# Substitutions in a minibinder against a MalT-like TPR protein

The target, a MalT-like TPR region domain-containing protein from Chloroflexota: MAHKHIVYMMLADSAAQLRDEAGLMKYALLLEKLALQDDHQPYLAVAHRAWGIACRLAGDYAEAETRLKQAALDLFGTMEARWQIGRTLYELAELNLAQSDLDGARDYYMRALTEFEALQATPDFERTKAAIETLG

The starting 92-residue binder: GKDLKDYVKKLVKELEAFLKEIKDKKPEADLTDEELKELEKYFEDFIKAAKKAKSEKEIRIAVDKFNSPGLFDSKTFYRIAIKVANVIEKFD

Structure prediction before any mutation:
Amino acid sequence: MAHKHIVYMMLADSAAQLRDEAGLMKYALLLEKLALQDDHQPYLAVAHRAWGIACRLAGDYAEAETRLKQAALDLFGTMEARWQIGRTLYELAELNLAQSDLDGARDYYMRALTEFEALQATPDFERTKAAIETLG
Amino acid sequence: GKDLKDYVKKLVKELEAFLKEIKDKKPEADLTDEELKELEKYFEDFIKAAKKAKSEKEIRIAVDKFNSPGLFDSKTFYRIAIKVANVIEKFD
Repeated sequence: MAHKHIVYMMLADSAAQLRDEAGLMKYALLLEKLALQDDHQPYLAVAHRAWGIACRLAGDYAEAETRLKQAALDLFGTMEARWQIGRTLYELAELNLAQSDLDGARDYYMRALTEFEALQATPDFERTKAAIETLG
Repeated sequence: GKDLKDYVKKLVKELEAFLKEIKDKKPEADLTDEELKELEKYFEDFIKAAKKAKSEKEIRIAVDKFNSPGLFDSKTFYRIAIKVANVIEKFD
């Protein structure tokens, strides 16, 4: 049980970083199922974020928002998981950008940037800064 | 999570057991020496940070970093995770 949680968390989160839609759809569902069975809140939050990204890539923006905002962000917030909050805010910015809501995207990117700066998460910080700079 | 310390204690024990199992099954996992070292480093960095932590804040930082594996080389990490998953599914 524990080994599967860790492995599917690694798979789902790696697929999310690589924007591997097929992997996301597979591994997010597997992780969600295991996390629900064991009431594992941290990995349930990871699964929700992964599925939200998959929904965005598939064009289902309403479901993407539900999974990213009302499921993943809320869960990570209760755990005070700042790195995970920053990564989820970044994905909410990407969701707003996909819908041409540039002001919303900017707001979410700026919030993510604040989290990454505080954590000294340099790769995520630089990626987020670059995204903000490319907004027109 | 109310008992963050209990969660981390369980996680450390699970990771130590996981590493032992993967080392025993290294040929079946098709892991290179370098891939195994990367996996070991990932788990051991967390284990060391968790054991050194003097506050709940430091524990939360360690847990958060552990749950963000894509901070490094996501492509390499993805490959390792796939190989490990194949072994776990074969023997579970």

The target site is largely helical. It includes a hydrophobic stretch (I6, V7, M10, L11), aromatic residues (Y8, Y27, Y43, W83) and polar or charged groups (D13, D20, Q84, R87, D124).

All structures and binding changes here are computed, not measured. Each trial alters the template, meaning the best design so far.

## Trial 1: N67H

Is N67H worth pursuing for binding? No, predicted binding is about the same. In helix 3, N67 hydrogen-bonds through its backbone to target Q84, whereas histidine rests against target P42 and Y43, apparently an even trade.

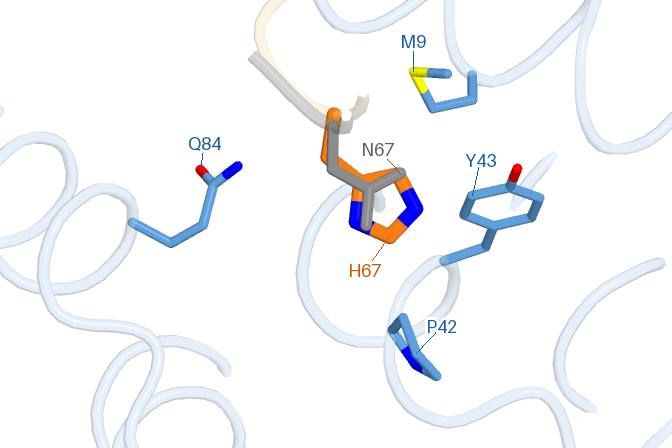
N67H with target M9, P42, Y43 and Q84, showing the old side chain in gray, the new in orange and target residues in blue. Each close-up shows one of several predicted models, with close polar atoms joined by dashes; the text follows the consensus of the predictions, so the two can differ.

## Trial 2: E21T and A81L

Does the E21T/A81L variant hold the target as well as before? Yes, about as well in the prediction. Threonine in helix 1 keeps the hydrogen bond to target H3. Leucine in helix 4 meets target M10 and L11 as alanine does, suggesting room for a larger nonpolar group.

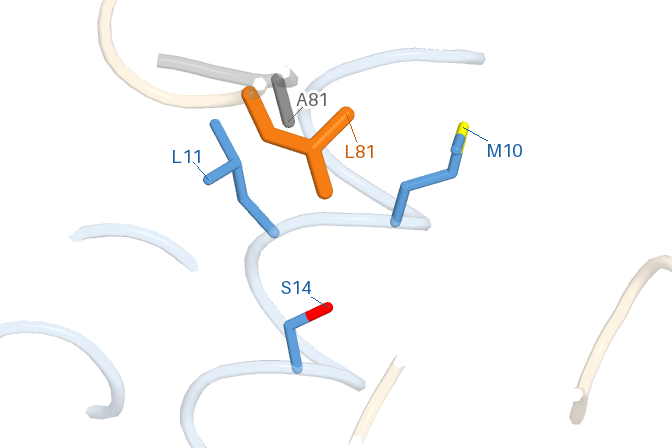
A81L with target M10, L11 and S14.

## Trial 3: I88M

Would I88M tighten or loosen the grip? It is predicted to tighten it. In helix 4, isoleucine contacts target H3, while methionine also reaches M1, K4 and V7. The longer, flexible chain probably follows this surface better. I88M joins the template.

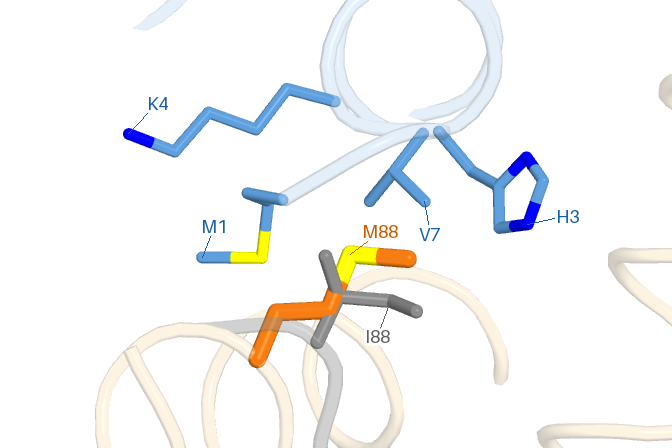
I88M with target M1, H3, K4 and V7.

## Trial 4: G70A and A81K

If built, would G70A/A81K beat the template at binding? Probably not; it is predicted to fall far short, with no reliable placement on the target. In the template, the backbone of loop residue G70 bonds to target D13, and A81 lies against target M10 and L11. Alanine may strain the loop, or lysine may bury a charge.

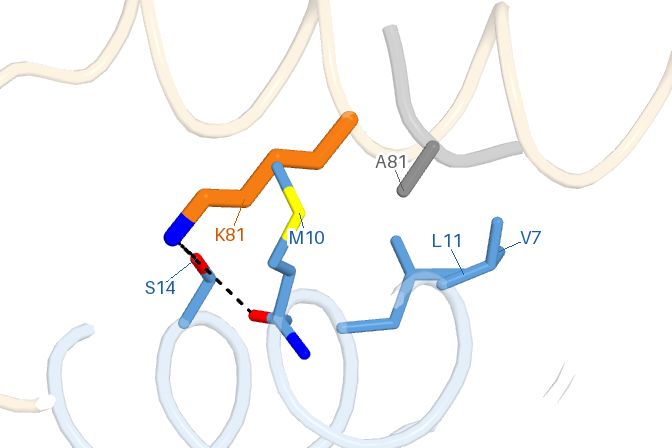
A81K with target V7, M10, L11 and S14.

## Trial 5: V84I

Does V84I give the target a stronger partner? No, the prediction is for an equivalent one. Both side chains only graze target V7 from helix 4, so the extra carbon seems to add little.

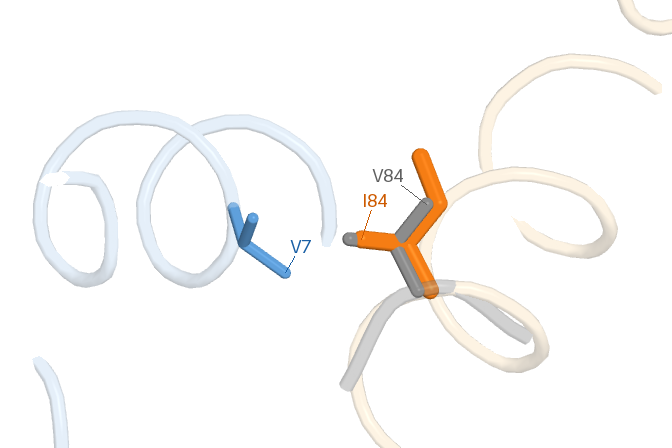
V84I with target V7.

## Trial 6: E89D

Is E89D worth pursuing? Not for binding, which is computed to be essentially unchanged. Glutamate in helix 4 brushes target Y8, and the shorter aspartate is similarly peripheral, skimming target K4 and Y8.

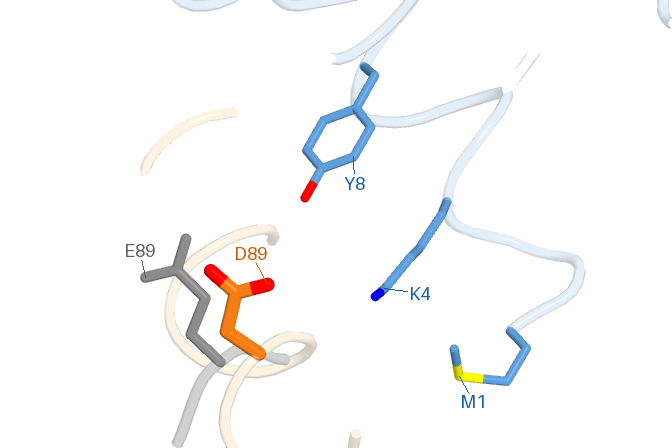
E89D with target M1, K4 and Y8.

## Trial 7: Y7A and A81K

Does Y7A/A81K hold on as well as the template? No, its predicted hold is far worse, and its bound position is uncertain. Y7A removes a helix 1 ring that lies against target H40 and P42. Still, both variants containing A81K fare badly, which suggests, without proving, that lysine is unwelcome beside target M10 and L11.

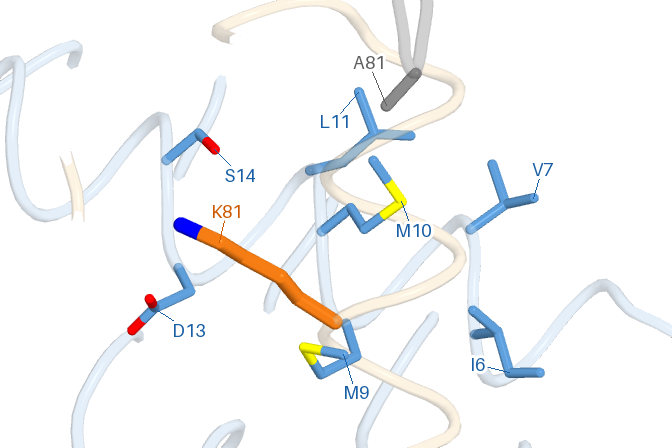
A81K, with the variant overlaid on the template's pose, near target V7, M10, L11 and S14.

## Trial 8: L11F and F43I

Would L11F with F43I tighten or loosen the grip? Loosen it, according to the prediction. Binder position 11, in helix 1, goes from grazing target I6 and Y43 to resting on I6. Binder position 43, in helix 2, loses its light touch on target I6, and binder Y7 leaves target P42. The losses may outweigh the gain, but neither substitution can be blamed alone.

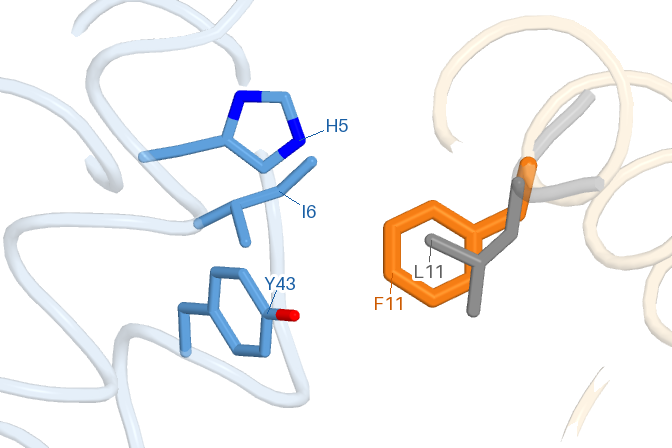
L11F with target H5, I6 and Y43.

## Trial 9: F77L and A85E

If built, would F77L/A85E bind better than the template? Yes, it is expected to. In helix 4, leucine preserves phenylalanine's contact with target M10. A85 scarcely reaches target V7 and L11, whereas glutamate lies along Y8 and L11 and hydrogen-bonds to Y8. Pairing a carboxylate with a tyrosine hydroxyl plausibly helps, though its effect is not isolated. Both substitutions enter the template.

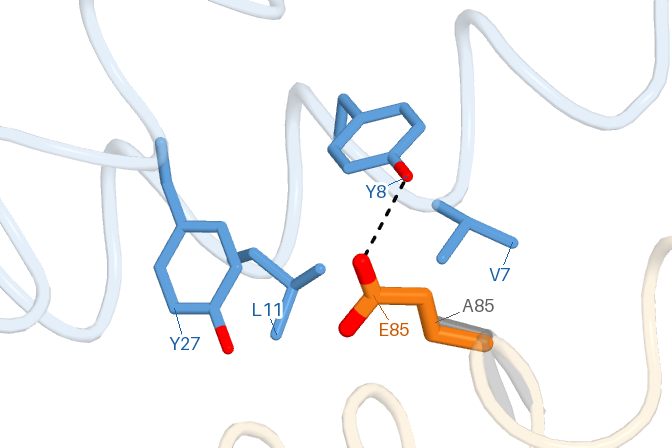
A85E with target V7, Y8, L11 and Y27.

## Trial 10: L36F

Does L36F make a stronger partner? No, a comparable one as modelled. Neither side chain at this helix 2 position keeps contact with the target.

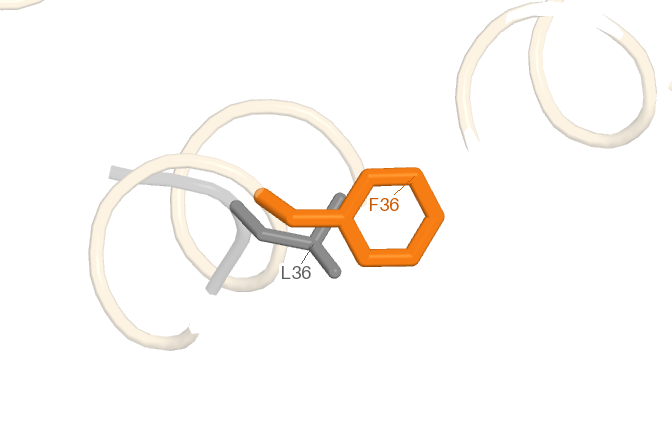
L36F, with no target residue near enough to draw.

## Trial 11: D64S and Y78E

Is D64S/Y78E worth pursuing for binding? No, it is predicted to bind far worse. In helix 3, D64 fits against target A81, W83 and Q84 and bonds to the R82 backbone; serine makes only glancing contacts. In helix 4, Y78 spans target L11, S14, A15, L18 and Y27 and hydrogen-bonds to D20. Glutamate gives up that packing and brings a like charge near target D20. Either change could be costly.

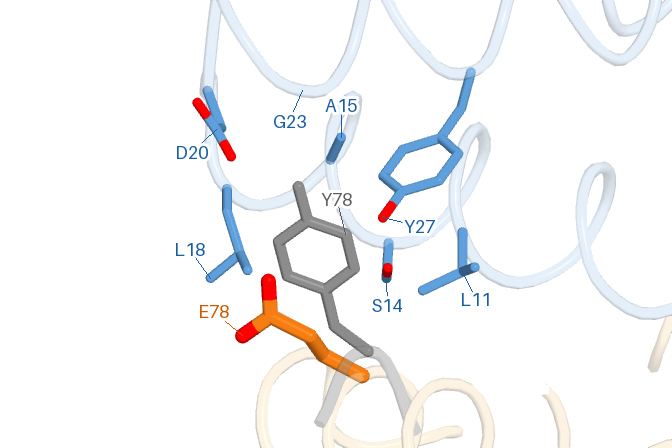
Y78E with target L11, S14, L18, D20 and Y27.

## Trial 12: E14D and F18L

Does E14D/F18L hold on as well as before? Yes, the computed hold is similar. In helix 1, E14 skims target A2 and H3, while aspartate settles against A2. Leucine covers target H3, I6 and V7 as phenylalanine does, so the ring appears dispensable.

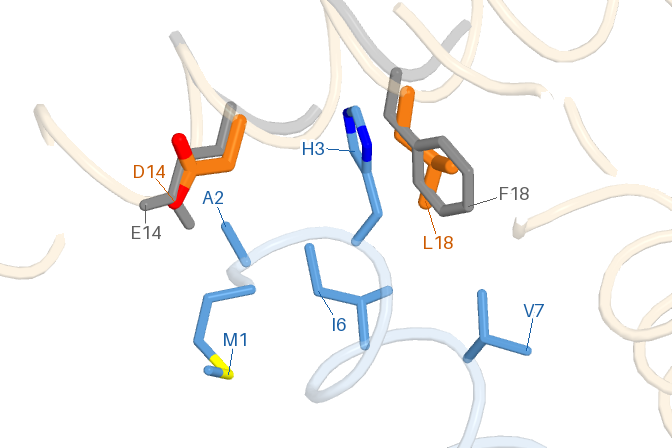
F18L and E14D with target A2, H3, I6 and V7.

## Trial 13: A17S and L71N

Would A17S with L71N tighten or loosen the grip? The modelled grip tightens. Position 17 in helix 1 only brushes target H3 either way. In the loop, nonpolar L71 sits against charged target D124, whereas asparagine hydrogen-bonds to both R87 and D124. That polar match is the likelier explanation, though untested alone. Both substitutions are carried forward.

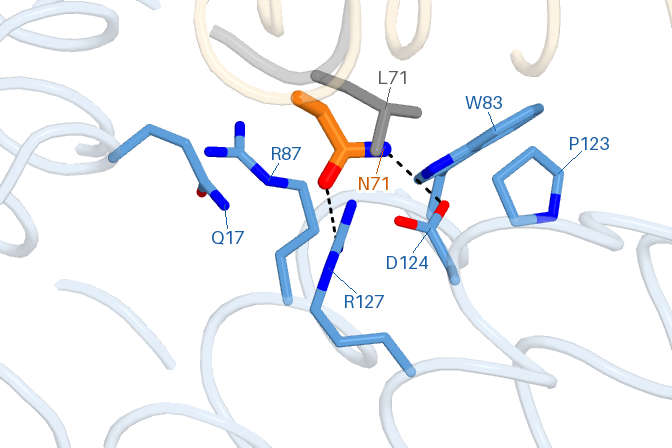
L71N with target W83, R87, D124 and R127.

## Trial 14: N67H and S68A

If built, would N67H/S68A beat the template? Probably not; predicted binding is far weaker. Histidine contacts target P42 and Y43 but lacks asparagine's hydrogen bonds to Y43 and Q84. In the loop, alanine forfeits serine's bonds to target Q84 and R87. Since N67H alone is neutral in trial 1, suspicion falls on S68A, although the template has since changed.

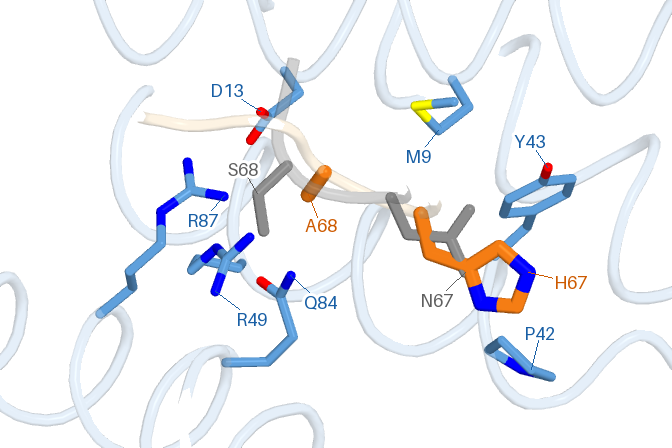
N67H and S68A with target P42, Y43, Q84 and R87.

## Trial 15: E56K

Does E56K give the target a stronger partner? No, a far weaker one is predicted. Neither residue at this helix 3 position steadily touches the target, so direct contacts do not explain it. The charge reversal may act indirectly: binder I61, N67 and P69 lose interactions with target L119, Y43 and M10, respectively.

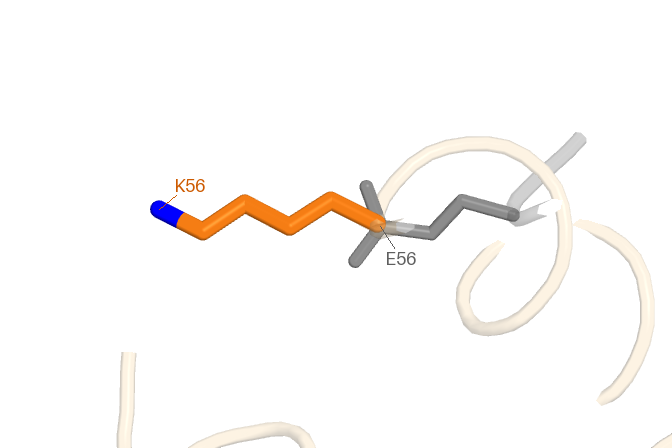
E56K, with no target residue near enough to draw.

## Trial 16: Y78H

Is Y78H worth pursuing for binding? No, it is expected to bind worse. Histidine keeps most of tyrosine's neighbors but hydrogen-bonds to target S14 instead of D20. Tyrosine's longer reach to that carboxylate probably matters.

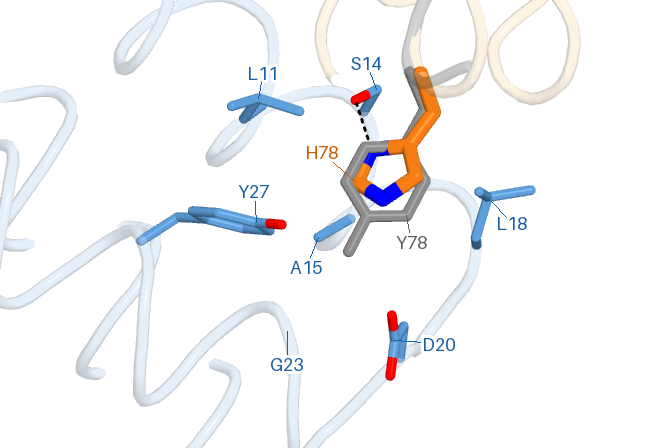
Y78H with target L11, S14, L18, D20 and Y27.

## What this target wants

The best design comes from trial 13 and carries A17S, L71N, F77L, A85E and I88M. It is predicted to bind far better than the start, with a confidently modelled interface.

Its sequence: GKDLKDYVKKLVKELESFLKEIKDKKPEADLTDEELKELEKYFEDFIKAAKKAKSEKEIRIAVDKFNSPGNFDSKTLYRIAIKVENVMEKFD

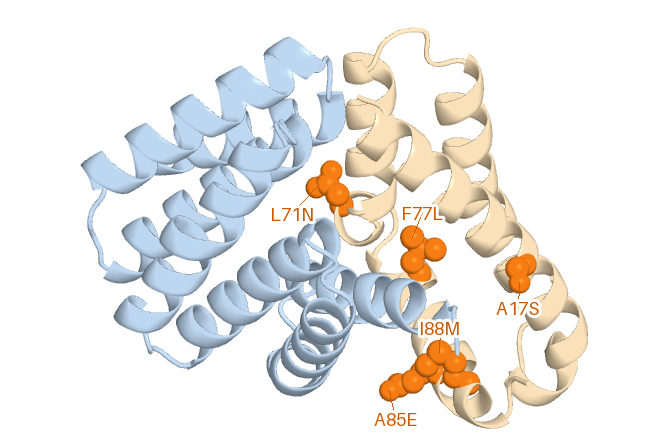
The final complex, with the target pale blue, the binder pale orange and side chains that differ from the start as orange spheres.

The predictions favor nonpolar side chains along the target's hydrophobic stretch: phenylalanine or leucine at binder positions 18 and 77, alanine or leucine at 81, and a flexible methionine at 88. At 78 they favor tyrosine, which combines broad packing with a bond to target D20.

They also favor matched polar groups. In the final model, binder E85 bonds to target Y8 and Y27, binder N71 to target R87 and D124, binder S68 to target Q84 and R87, and binder D64 to the target backbone at R82 and W83.

On the binder, the predictions argue directly against Y78H and E56K, the latter a warning that positions without target contact can matter. Paired substitutions also cast doubt on lysine at 81, an acid at 78, the L11F/F43I combination, and removing the hydrogen bonds made by 64 or 68.